# Designing a Minibinder for an SGNH Hydrolase-Type Esterase

How does a small helical protein grip a surface where aromatic rings, charged side chains and exposed backbone lie side by side? Covering nonpolar groups is generally favorable, but polar groups stripped of water need new partners. This is the problem posed by our target, an SGNH hydrolase-type esterase domain-containing protein from Bacillaceae.

Target sequence: MRSGGVYLALGDSITYGSTLATTTPYGTYAAKIRKSIADNYGDCRLINKGISGWKSGDFLTAPHYWSRIEADLVTIHIGTNDCSNSVPVATFQSNLDTVVKMLKKRNPNVEIILCSISRRADAFANSLDPFRTAVATVATNNNTLLCYFENAWTQGNTATYTAVDLLHPNTTGHQALHDVLFPIVQQTKFVQKLGK

Starting binder, 81 residues: SDAELDAIVNKRLAYYASKGDESSYDILAQSLIRFKAARNALRAGGLSRHERRVFEDQLETAIQDLMDLGKLTRAELNSYL

A model of the two together, with the target as the first chain:
């Protein structure tokens, strides 16, 4: 008999929390969100399906990994690697739209938060906006919630929030991602029902 | 033993590599790492309630992935805990 909810976090190395994951995974933004849900509303299990290196197309080549999970809340943060690997923006948009539709087919009551891509200060720093626009377009077309991870810090202070690669959030960066995401999570019917 | 678990998983990794199934290979390889990390942290103890819950959630997720892609049973995986 299941009590509490299921939070599924989909994404890549940033969602997995690769800078933290073997020693302090409780500092990842997804783990912090689970804690905040539990502290403020009710019990929630985290299923973190972040896979290092994943692009939007990997969801479609490996649907067995994520599509069978009946989740109440899903966050999706993807596109960092699509940008780095020059995946066409239209392809990225179509892939993400398909993932959202598959989640809704699995559970019509699922609440989905699409996260637009967090900042980086490496060679791709100025290439992310078209992918962020695609995320927002998918959110609008599918009536999902949208979280602006790029607002977690400013471009000029990216090094404070990331590891030496200027890409992967450090502990401070994960807290900042949590802080912009949790207010969006609080808008969901899912967390409101957990409190009852 | 971990050597026994590694041998089982490595056989499945080789299968996915032979099929060019990079996604399943990556998932399975990372799931083994996550299983061992969570198991080791839970064995060591000294965790707060929040910290323990994160490792418990991670362990269960890794178990499900190892069952799905590694073709291990839950009973087999429990024997390595």
């Amino acid at each position: 008999m299941r009590s509490g909810g299921v939070y599924l976090a989909l994404g890549d190395s940033i969602t997995y929390g690769s800078t933290l994951a073997t020693t302090t995974p409780y500092g990842t933004y997804a783990a912090k969100i689970r804690k905040s849900i539990a502290d403020n509303y009710g019990d929630c299990r985290l299923i973190n399906k972040g896979i290092s290196g994943w692009k939007s197309g990997d969801f479609l080549t490996a649907p067995h990994y994520w599509s069978r999970i009946e989740a109440d809340l899903v966050t999706i943060h993807i596109g960092t690697n699509d940008c780095s690997n020059s995946v066409p923006v239209a392809t990225f948009q179509s892939n993400l739209d398909t993932v959202v539709k598959m989640l809704k087919k699995r559970n019509p009551n699922v609440e989905i938060i699409l996260c637009s891509i967090s900042r980086r200060a490496d060679a791709f720093a100025n290439s992310l906006d078209p992918f962020r626009t695609a995320v927002a377009t998918v959110a609008t077309n599918n009536n999902t919630l949208l979280c602006y991870f790029e607002n977690a810090w400013t471009q000029g202070n990216t090094a404070t929030y990331t590891a030496v690669d200027l890409l992967h959030p450090n502990t401070t960066g994960h807290q900042a991602l949590h802080d912009v995401l949790f207010p969006i999570v609080q808008q969901t019917k899912f967390v409101q029902k957990l409190g009852k | 033993s971990d050597a026994e678990l590694d041998a089982i998983v490595n056989k499945r990794l080789a299968y996915y590599a032979s099929k060019g199934d990079e996604s399943s290979y990556d998932i399975l390889a990372q799931s083994l790492i996550r299983f061992k990390a969570a198991r080791n942290a839970l064995r060591a103890g000294g965790l707060s309630r929040h910290e323990r819950r994160v490792f418990e959630d991670q362990l269960e997720t890794a178990i499900q992935d190892l069952m799905d892609l590694g073709k291990l049973t839950r009973a087999e995986l429990n024997s390595y805990l």

Every structure and outcome here is a computer prediction, not a measurement. The binder meets the target through helices 2 and 3. Each trial changes the reference, the best design so far, and changes carry forward only when they rank higher.

## Trial 1

What follows from R39K in helix 2 and D65N in helix 3?

Prediction: The pair ranks lower. Binder position 39 has no steady contact either way. At binder position 65, a salt bridge to target K49 becomes a hydrogen bond, while packing against target Y65 persists. Losing the charge pair is a plausible cause, though neither change is tested alone.

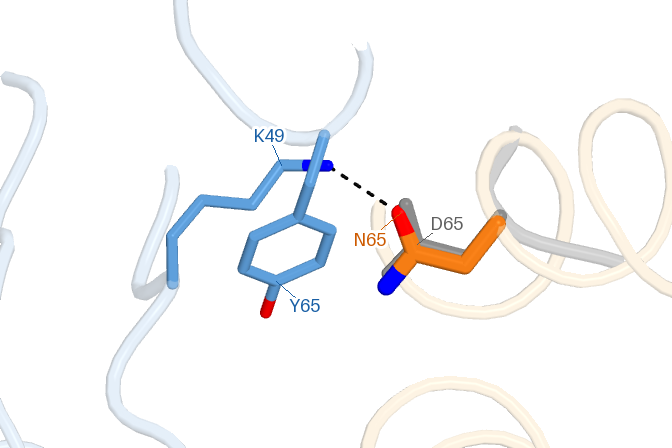
D65N beside target K49 and Y65, with the old side chain gray, the new one orange and target residues blue. The close-ups each come from a single predicted structure, whose polar contacts are dashed; the text counts only contacts that most of the models share.

## Trial 2

How does I27R, in helix 2, fare?

Prediction: It ranks far lower. Arginine still touches target I51, W54 and Y65, but brings a charge into that nonpolar patch, a likely mismatch. Nearby, binder Q30 loses its packing against target I51.

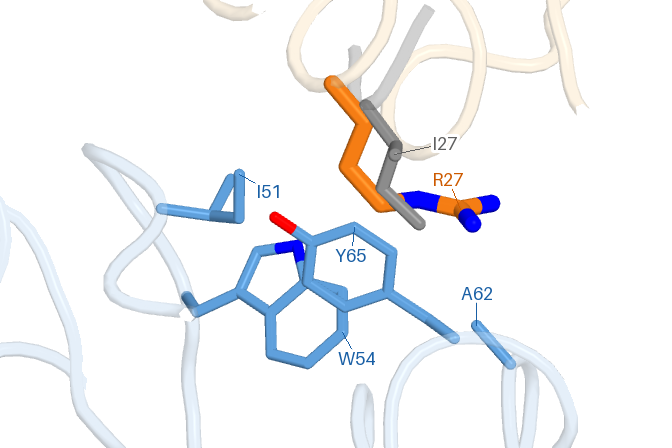
I27R with target I51, W54, A62 and Y65.

## Trial 3

What about arginine a turn earlier, with S24R?

Prediction: The change is predicted to boost binding, and it joins the reference. Serine only grazes target H64, whereas arginine hydrogen-bonds to the backbone of target T61 and lies against target A62. Its longer reach apparently outweighs hydrogen bonds lost by binder S23 and T61.

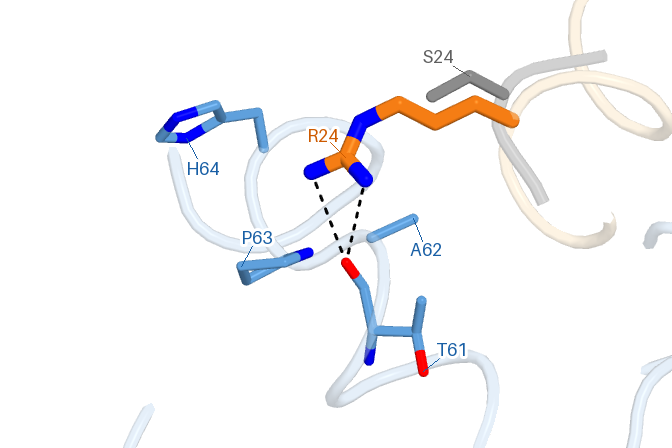
S24R with target T61, A62, P63 and H64.

## Trial 4

What does H50E do in helix 3?

Prediction: The ranking holds about level. Glutamate gains a salt bridge to target R34 and stays against target K35, but gives up histidine's contact with target Y26. Gain and loss may cancel.

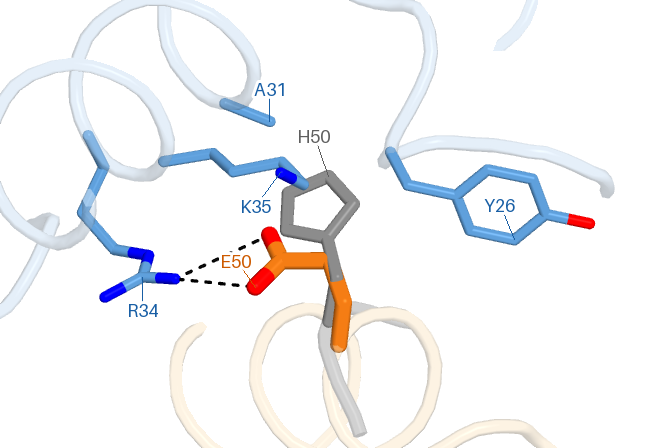
H50E with target Y26, A31, R34 and K35.

## Trial 5

What if Q30M in helix 2 accompanies E51V in helix 3?

Prediction: Together they are predicted to diminish binding sharply. Methionine touches target Y16 and I51 but cannot reproduce glutamine's hydrogen bond to the backbone of target S52. Valine keeps the contact with target Y26. The missing bond is a suspect, though either change could contribute.

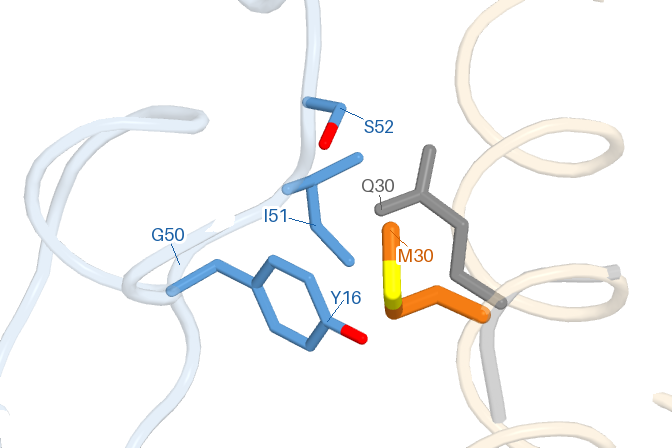
Q30M with target Y16, G50, I51 and S52.

## Trial 6

How do the charge-preserving changes D21E, in a loop, and R53K, in helix 3, compare with the reference?

Prediction: They are predicted to be tolerated, without gain. Binder E21 has no steady contact. Lysine rests against target R34, losing arginine's salt bridge to target D43 and hydrogen bond to the target C44 backbone. Hydrogen bonds regained by binder S23 and T61 may compensate.

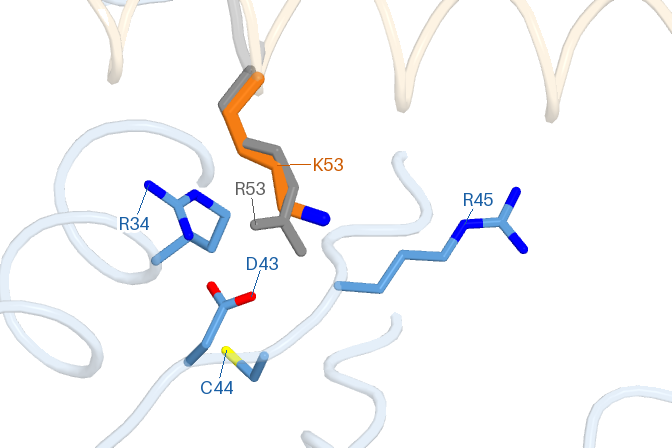
R53K with target R34, D43, C44 and R45.

## Trial 7

Where do D21Q and I27E leave the design?

Prediction: It ranks far lower. Binder Q21 makes no lasting contact. Binder E27 forms a salt bridge with target K49 and still touches target I51 and Y65, but leaves target W54. A charge pair seems a poor substitute for nonpolar packing here.

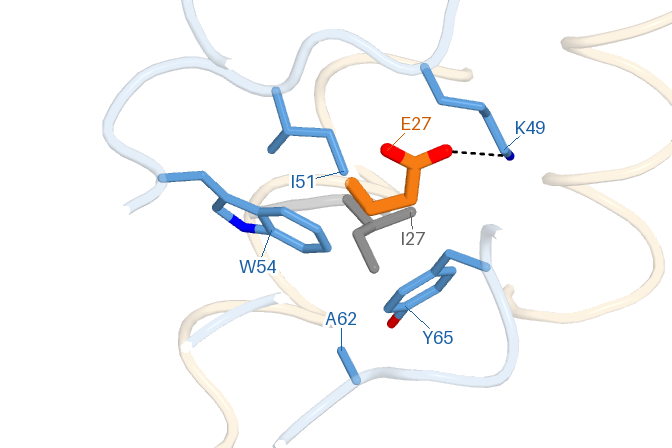
I27E with target K49, I51, W54, A62 and Y65.

## Trial 8

And the shorter acid alone, I27D?

Prediction: This is predicted to be severely damaging. Aspartate reaches only target Y65, abandoning target I51 and W54, and binder S23 loses its hold on target D58 and T61. The side chain is probably both too short and too polar.

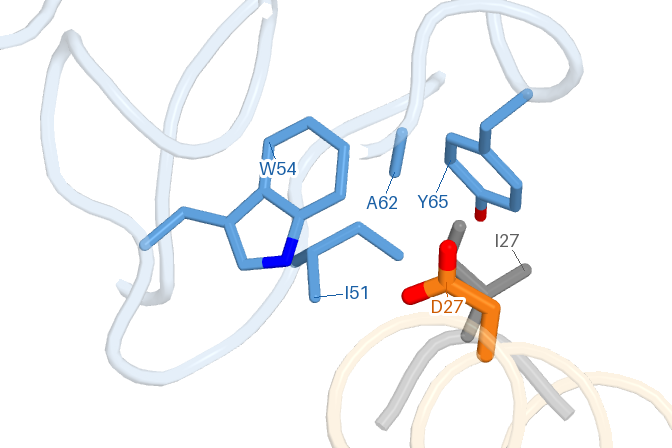
I27D with target I51, W54, A62 and Y65.

## Trial 9

What comes of A37R in helix 2 with E60R in helix 3?

Prediction: The combination ranks much lower. Binder R37 touches target T22, as alanine does, while binder R60 presses against the similarly charged target R45. Binder V54 loses target A31, and binder F55 loses target Y26. Repulsion may unsettle helix 3, but the changes are not separated.

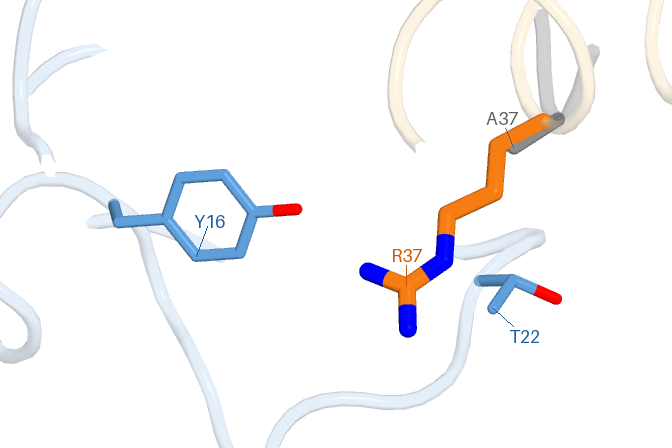
A37R with target Y16 and T22.

## Trial 10

How does helix 3 respond to the aromatic changes E51F and D57W?

Prediction: They are predicted to diminish binding greatly. Phenylalanine keeps the contact with target Y26. Tryptophan lies against target R34, R45 and L46, but forfeits aspartate's hydrogen bond to the L46 backbone. Binder R53 also loses its bond to target C44, suggesting that bulk disrupts the fit along this strand.

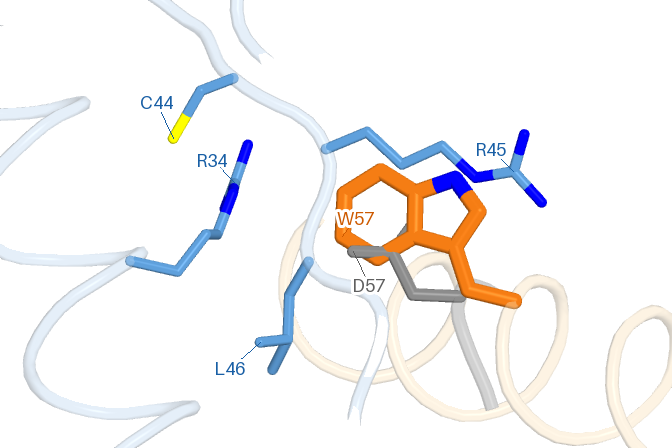
D57W with target R34, C44, R45 and L46.

## Trial 11

What happens farther along helix 3, with Q64E and L69F?

Prediction: The pair is predicted to be advantageous, and both changes join the reference. Binder position 64 remains without a steady partner. Phenylalanine settles against target H64 and Y65, where leucine makes no steady contact, and binder D68 gains a salt bridge to target R68. Aromatic packing is an attractive explanation, though L69F is never tested alone.

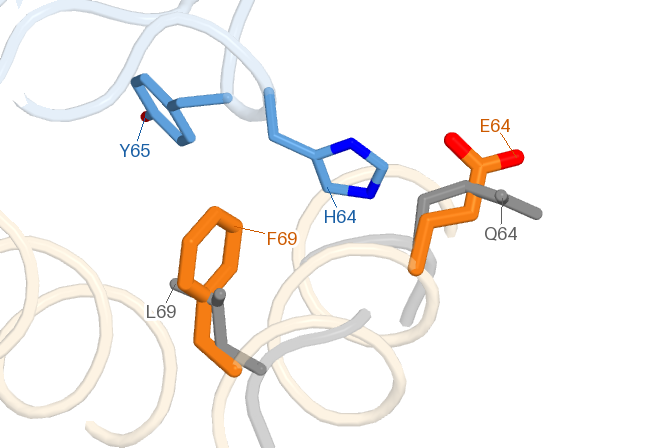
L69F and Q64E with target H64 and Y65.

## Trial 12

What do I27N and R34H do in helix 2?

Prediction: The design ranks far lower. Asparagine keeps only target Y65, and binder S23 again loses its contacts. Histidine hydrogen-bonds to target Y16 but lacks arginine's bonds to the backbone of target N48 and G50. Either loss could matter.

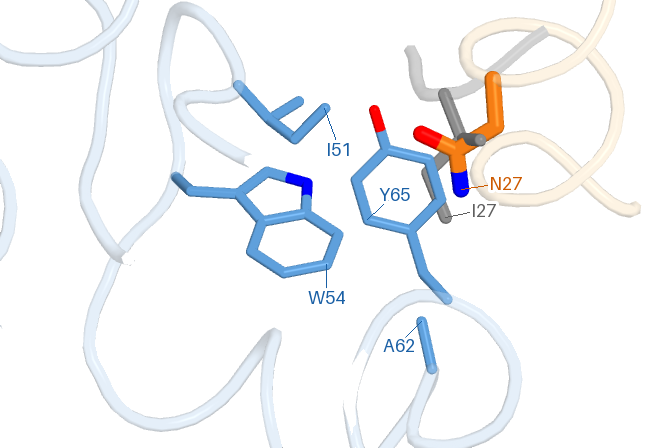
I27N with target I51, W54, A62 and Y65.

## Trial 13

How does F69Y fare alongside N78E in helix 4?

Prediction: The rank is essentially unchanged. Tyrosine stays against target Y65 and hydrogen-bonds to its backbone, but loses target H64, perhaps an even trade. Binder position 78 has no steady contact in either form.

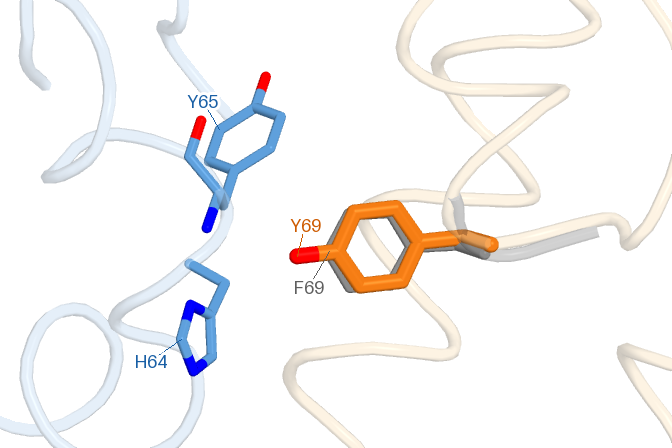
F69Y with target H64 and Y65.

## Trial 14

What is the effect of D26E and I33V in helix 2?

Prediction: They are predicted to be tolerated, with no advantage. The longer acid packs against and hydrogen-bonds to target W54, but approaches the negative target D58, which may offset the gain. Valine, like isoleucine, only brushes target Y16 and T22.

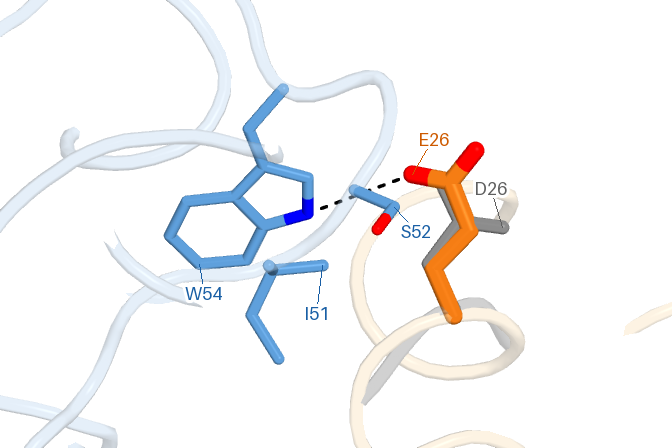
D26E with target I51, S52 and W54.

## Trial 15

Where does D68T, in helix 3, rank?

Prediction: It sits about level with the reference. A hydrogen bond replaces the salt bridge to target R68, and binder E60 gains packing against target R45. A neutral polar partner appears sufficient here.

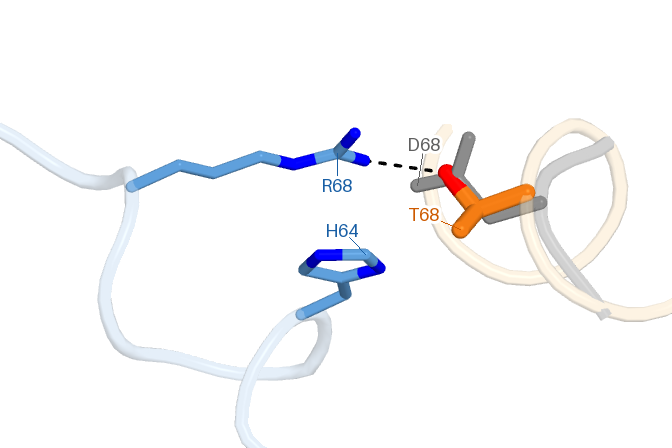
D68T with target H64 and R68.

## Trial 16

What results from S23N in helix 2 and R53G in helix 3?

Prediction: The pair is predicted to be damaging. Asparagine keeps the hydrogen bond to target D58 and touches target A62, while binder R24 loses its contacts with target T61 and A62. Glycine gives up the links to target D43 and C44, and generally destabilizes helices. Since the tolerated R53K variant also lacks those links, a displaced binder R24 or a loosened helix may matter more.

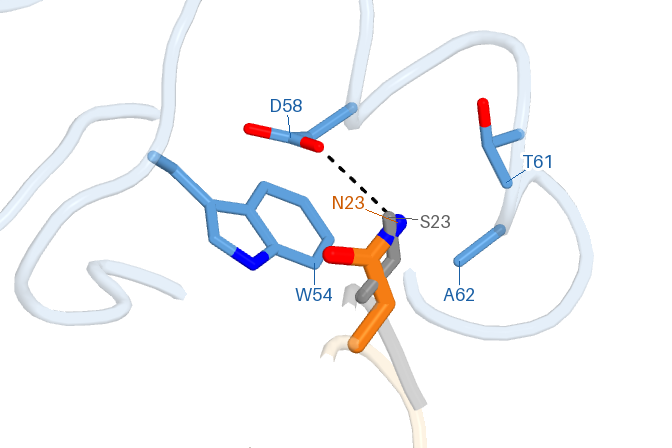
S23N with target W54, D58, T61 and A62.

## What does this target want from a binder?

The best design comes from trial 11 and carries S24R, Q64E and L69F. It ranks far higher than the start, and its interface is predicted with confidence.

Final sequence: SDAELDAIVNKRLAYYASKGDESRYDILAQSLIRFKAARNALRAGGLSRHERRVFEDQLETAIEDLMDFGKLTRAELNSYL

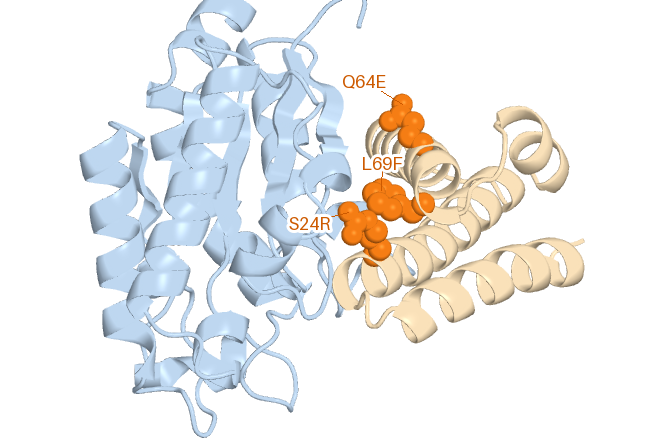
The final complex, with the target pale blue, the binder pale orange and side chains that differ from the start as orange spheres.

On binder helix 2, the predictions favor nonpolar I27 against target I51, W54 and Y65. Around it they favor polar side chains long enough to reach target backbone: binder R24, Q30 and R34. Of these, only R24 is supported by an isolated change.

On helix 3, the favored design keeps hydrophobic binder V54 and F55 against target P25 and Y26, binder D57 at the target L46 backbone, and acidic binder D65 opposite target K49. An aromatic ring at binder position 69, phenylalanine or tyrosine, meets target Y65. Binder positions 26, 50, 53 and 68 allow some polar alternatives.

The predictions argue most clearly against charge at binder position 27. Less certainly, because the changes come in pairs, they disfavor asparagine there, glycine at binder position 53, a positive charge facing target R45, and trading hydrogen bonds to the target backbone for nonpolar bulk.